# Editing a minibinder against a GGDEF domain-containing protein

The target was a GGDEF domain-containing protein from Eubacteriales, and the starting design was a 72-residue helical minibinder. All structures were modelled, so every binding effect here is a prediction rather than a measurement.

Target sequence: MSYLDELTGLPGRRALKEAMLKLSGNYVIAMLDIDFFKKFNDRYGHDVGDEVLKMVAANIKQVHGNGKAYRYGGEEFTILFPGKTVSEALPLLEEVRQIIEKRSFVLRGKNRPKNKPKTVTKNNGQQKKLSITISIGVAEKTNDTRLPQDVLKNADKALYRAKKKGRNCVSK

Starting design: ESQLAFLIEIFADIDLSEEELEDLIRSLKRLAARYKAAGDEKGAALVEELIRRLKESNGRVSDAFSSFIRDN

The binder's first helix laid Phe6, Leu7, Ile10 and Phe11 against an aromatic patch formed by target Phe36 and Phe40. Nearby, binder Ser2 made a backbone-to-backbone hydrogen bond with target Ser131, and binder Glu9 paired with target Arg43 and Lys128. On the second helix, Glu20 and Asp23 formed salt bridges with target Lys39 and Arg167, while binder Arg26, Ser27 and Arg30 lay along the target stretch from Lys164 to Cys169. This was the initial working design.

## 1. Ile10 to Val and Phe11 to Val

In the model, these edits appeared strongly detrimental to binding. Ile10 had rested against target Phe36 and Phe40, and Phe11 against target Phe36 and Lys39. The variant could not be placed reliably. Valine kept both sites hydrophobic but smaller, so lost packing was a plausible cause, though neither edit was isolated.

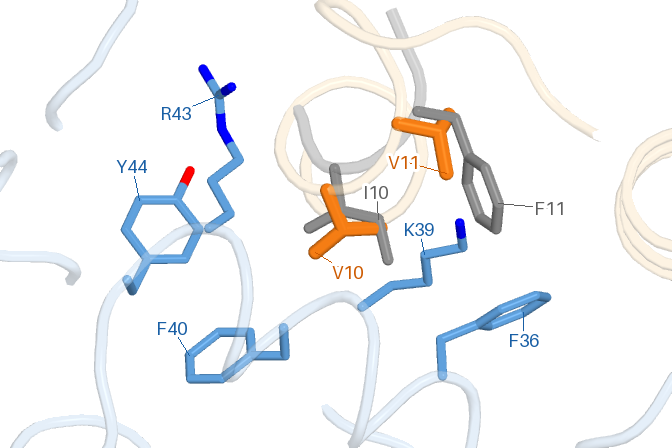
Ile10 to Val and Phe11 to Val near target Phe36, Lys39 and Phe40, with old side chains gray, new ones orange and target residues blue. These views use one predicted model apiece and draw its polar contacts as dashes; the description keeps to bonds found in a majority of the models.

## 2. Ile10 to Tyr and Asp13 to His

Applied to the working design, this pair was predicted to harm binding severely. The binding arrangement became uncertain. Tyrosine may have been too bulky for the space beside target Phe36 and Phe40, while histidine may have disturbed the loop where Asp13 had touched target Pro117 and hydrogen-bonded to target Thr119.

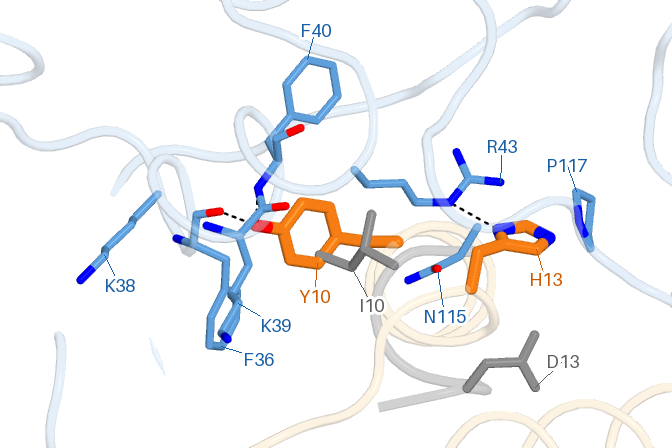
Ile10 to Tyr and Asp13 to His, with target Phe36, Phe40 and Pro117.

## 3. Ser2 to Ala, Phe6 to Ser, Asp13 to Met and Arg34 to Tyr

Under these edits, the modelled interaction was heavily disfavoured, and no dependable complex emerged. Phe6 had nestled among target Phe36, Phe40, Leu130 and Ile132, a hydrophobic cluster that serine could hardly fill. The edits also removed the Asp13 carboxylate and the charge that paired Arg34 with target Glu101, so the loss could have had several sources.

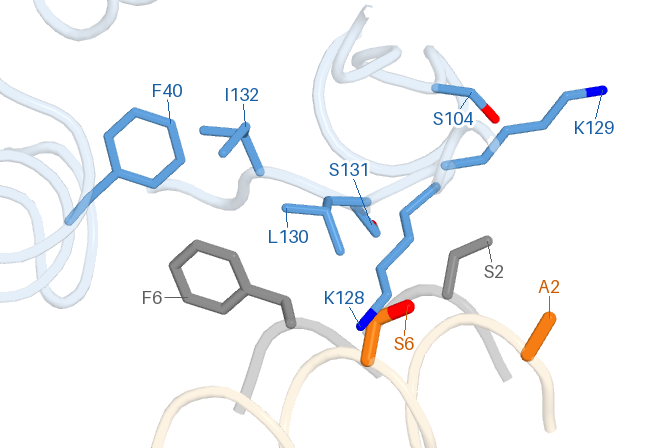
Phe6 to Ser and Ser2 to Ala, overlaid on the earlier pose near target Phe40, Leu130, Ser131 and Ile132.

## 4. Leu7 to Ala and Phe11 to Lys

Given these edits, the binder was expected to bind far worse. Both original residues had covered target Phe36. Shortening one and charging the other probably left that ring poorly buried, although the model gave no trustworthy placement to confirm it.

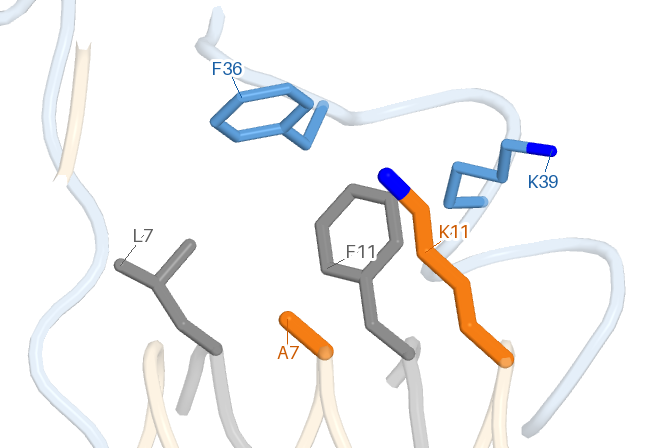
Phe11 to Lys and Leu7 to Ala, overlaid on the earlier pose beside target Phe36 and Lys39.

## 5. Ala5 to Leu, Leu16 to Gln, Glu19 to Met and Arg34 to Ala

This variant lost much of its predicted affinity and had no well-defined position on the target. Ala5 and Leu16 had only grazed the target, and Glu19 had made no consistent contact. Arg34 had paired with target Glu101 but also sat near the like-charged target Arg97. These contacts did not readily explain so large a loss.

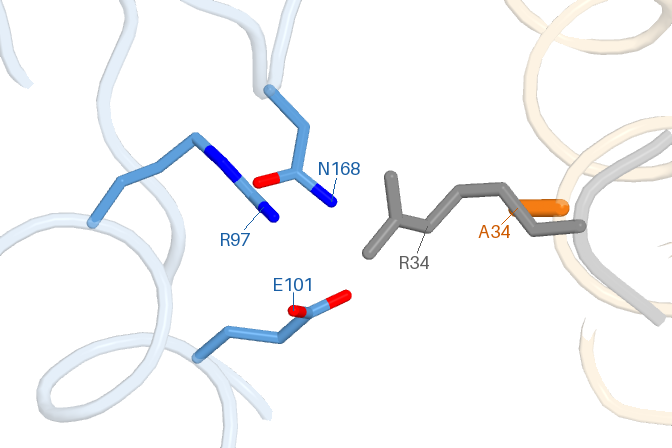
Arg34 to Ala, overlaid on the earlier pose near target Arg97, Glu101 and Asn168.

## 6. Ser2 to Leu, Phe6 to Leu, Ile10 to Glu and Phe11 to Ile

Together, these edits appeared highly detrimental to predicted binding. The new contacts could not be resolved. Rings that had faced the target's aromatic patch were gone, and a carboxylate replaced Ile10 beside target Phe36 and Phe40. Poorer packing and the cost of burying a charge could both have contributed.

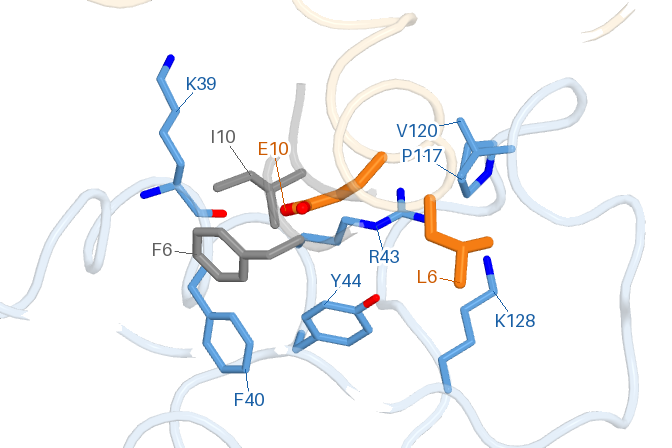
Ile10 to Glu and Phe6 to Leu, overlaid on the earlier pose near target Lys39, Phe40 and Tyr44.

## 7. Glu20 to Ala and Asp23 to Ala

Applied together, these edits were predicted to weaken binding greatly, and the binder no longer docked convincingly. Alanine could replace neither the salt bridge from Glu20 to target Lys39 nor that from Asp23 to target Arg167. With the hydrophobic residues untouched, this suggested that at least one of those charge pairings mattered.

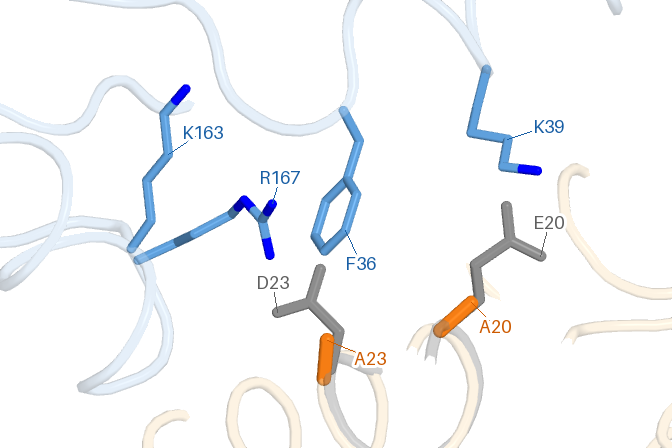
Asp23 to Ala and Glu20 to Ala, overlaid on the earlier pose with target Lys39 and Arg167.

## 8. Ser2 to Ala, Phe11 to Leu, Arg30 to Trp and Arg34 to His

In this variant, the computed interaction was strongly disfavoured and its geometry unclear. Arg30 had lain against target Gly166 and Cys169 and hydrogen-bonded to the backbone of target Arg167. A rigid tryptophan may have suited that loop poorly, but the Phe11 ring and the arginine facing target Glu101 were removed at the same time.

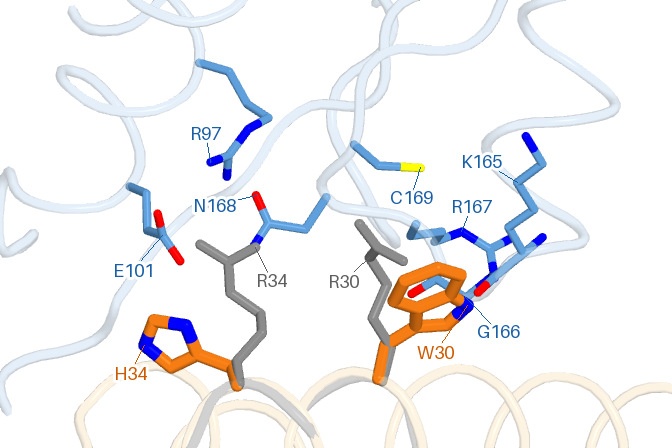
Arg30 to Trp and Arg34 to His, overlaid on the earlier pose near target Glu101, Gly166 and Arg167.

## 9. Ala5 to Met, Arg26 to Gln, Ser27 to Gly and Ile69 to Val

With these edits, the binder was expected to bind much less well. Gln26 and Gly27 only brushed the target, losing the hydrogen bonds to the backbone of target Lys164 and Gly166, and Gly27 no longer leaned on target Phe36. Met5 stayed marginal, and Val69 lost a faint contact with target Thr119.

Elsewhere, target Arg43 lost its salt bridge with binder Glu9 and gained a hydrogen bond to the backbone of binder Ala12. A looser second helix, perhaps destabilized by glycine, was one plausible explanation.

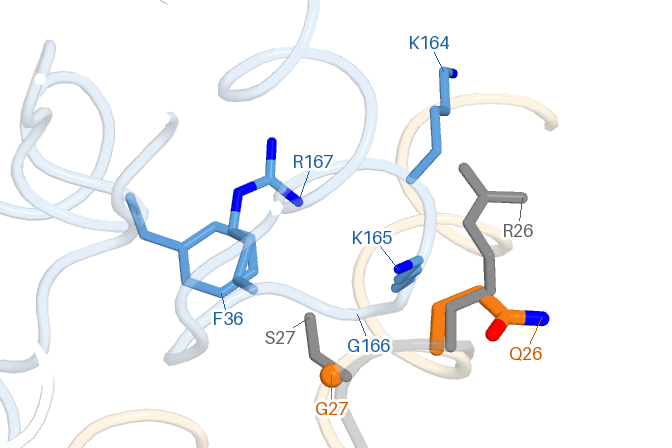
Arg26 to Gln and Ser27 to Gly, with target Phe36, Lys164 and Gly166.

## 10. Ala5 to Val, Phe11 to Asn, Asp13 to Asn and Glu20 to Met

The variant's predicted affinity fell sharply, and no credible bound arrangement was found. Target Lys39 had received both packing from Phe11 and a countercharge from Glu20, and the replacements were poorly suited to those roles. Neutralizing Asp13 may also have reduced attraction to this lysine-rich surface.

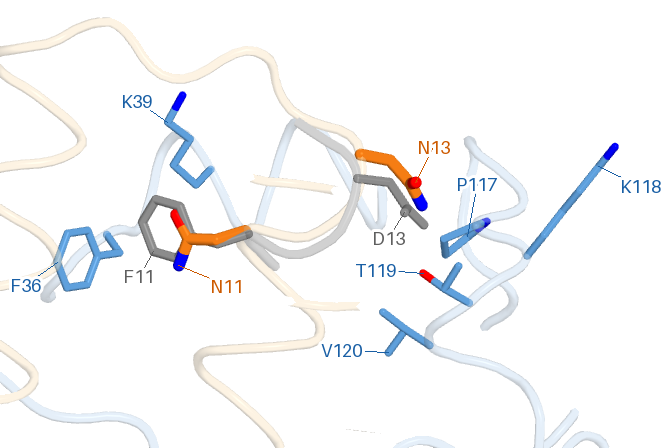
Asp13 to Asn and Phe11 to Asn, overlaid on the earlier pose near target Phe36, Lys39 and Thr119.

## 11. Phe11 to Leu, Glu20 to Gly, Arg30 to Tyr and Arg34 to Trp

This set appeared severely detrimental to modelled binding, leaving the binder's placement in doubt. It removed the charged partners of target Lys39 and Glu101, shrank a side chain covering target Phe36, and replaced flexible arginines with bulky rings. Any of these changes could have contributed.

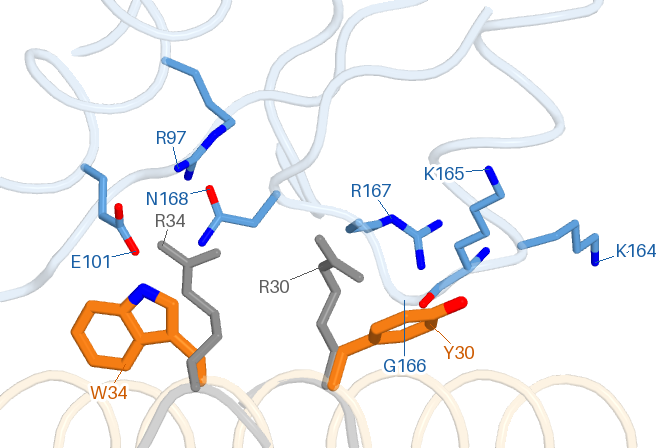
Arg30 to Tyr and Arg34 to Trp, overlaid on the earlier pose near target Glu101, Gly166 and Arg167.

## 12. Glu20 to Tyr and Ile69 to Leu

Applied to the working design, still the starting sequence, these edits were predicted to be very damaging to binding. No reliable new contacts could be read. Because Ile69 had only skimmed target Thr119, losing the Glu20 salt bridge to target Lys39 seemed the likelier cause, consistent with design 7.

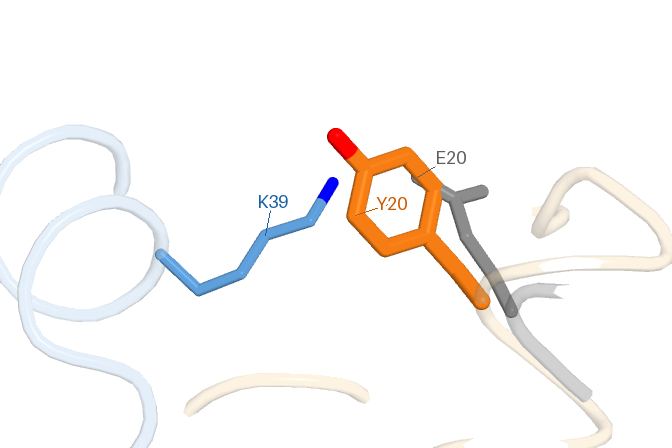
Glu20 to Tyr beside target Lys39.

## 13. Ala5 to Gln and Ile10 to Val

Under these edits, the predicted interaction was favoured, and the variant became the working design. Gln5 settled against target Leu130, which alanine had scarcely reached. Val10 kept the contact with target Phe40 and exchanged target Phe36 for Lys39.

Either edit might have supplied the gain. Since valine was acceptable at binder position 10 here, the loss in design 1 probably involved Phe11 to Val, alone or through shrinking both neighbours at once.

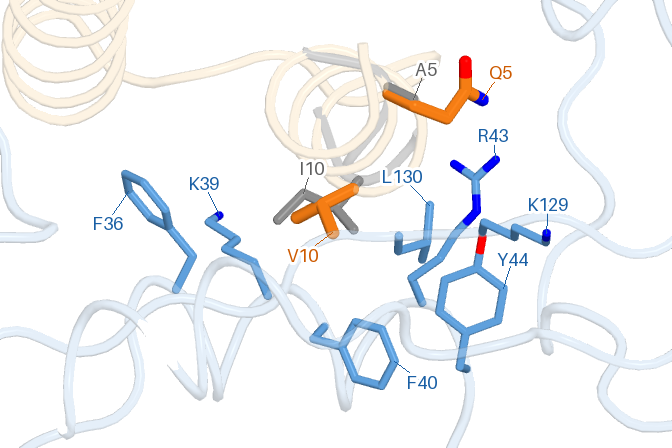
Ile10 to Val and Ala5 to Gln, with target Lys39, Phe40 and Leu130.

## 14. Leu16 to Glu and Ser66 to His

Given this pair, the new working design was expected to bind worse, so neither edit was kept. Glu16 turned a glancing contact with target Lys39 into a salt bridge, and His66 lay against target Lys118 where serine had met target Thr119. The contacts did not clearly explain the decline, and an added salt bridge was evidently no guarantee of improvement.

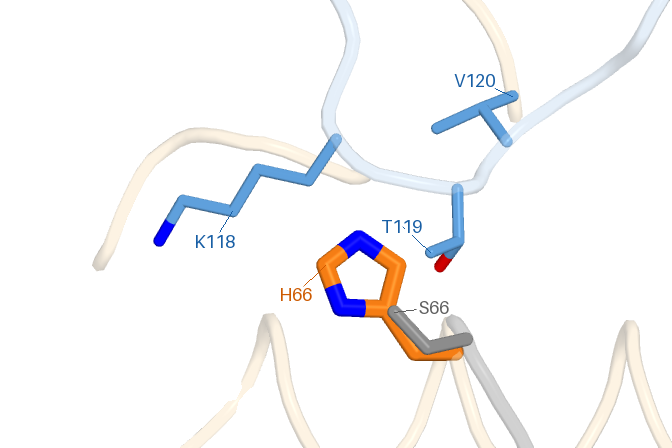
Ser66 to His near target Lys118, Thr119 and Val120.

## 15. Ser2 to Glu, Leu7 to Met, Ser27 to Ala and Arg30 to Asn

This variant gained predicted affinity and became the working design. Glu2 kept the backbone bond to target Ser131, adding a hydrogen bond to target Ser104 and packing against target Lys129. Met7 and Ala27 both stayed on target Phe36. Ala27 gave up the hydrogen bond to the backbone of target Gly166, but Asn30 bonded to the backbone of both target Gly166 and Arg167, possibly compensating.

Elsewhere, binder Glu9 gained packing against target Leu130, binder Ser66 hydrogen-bonded to target Thr119, and binder Arg34 lost its salt bridge with target Glu101. No single edit could be credited.

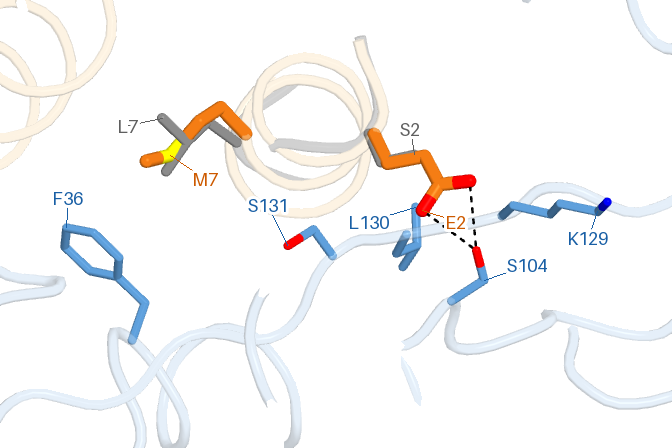
Ser2 to Glu and Leu7 to Met, with target Phe36, Ser104, Lys129 and Ser131.

## The final design and what the target wants

Design 15 was the best overall, with a confidently modelled interface. It carried Ala5 to Gln and Ile10 to Val, followed by Ser2 to Glu, Leu7 to Met, Ser27 to Ala and Arg30 to Asn.

Final sequence: EEQLQFMIEVFADIDLSEEELEDLIRALKNLAARYKAAGDEKGAALVEELIRRLKESNGRVSDAFSSFIRDN

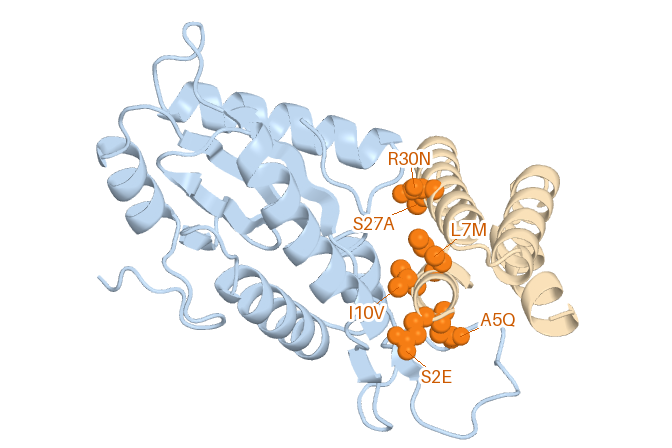
The final complex, with the target pale blue, the binder pale orange and side chains that differ from the start as orange spheres.

The predictions favoured a hydrophobic face over target Phe36 and Phe40: phenylalanine at binder positions 6 and 11, leucine or methionine at 7, valine or isoleucine at 10, and a small alanine or serine at 27. Around it, they favoured acidic residues at binder positions 9, 20 and 23, facing target Lys128, Lys39 and Arg167. Polar side chains completed the rim, with binder Glu2 reaching target Ser104, Gln5 resting on target Leu130, Asp13 and Ser66 bonding to target Thr119, and Asn30 bonding to the backbone of target Gly166 and Arg167.

Because every design combined edits, these preferences remained inferences. The predictions argued against combinations that replaced binder Phe6 or Phe11, removed the charge of Glu20, or introduced a bulky or charged residue at position 10, glycine at 27, or aromatic rings at 30 and 34.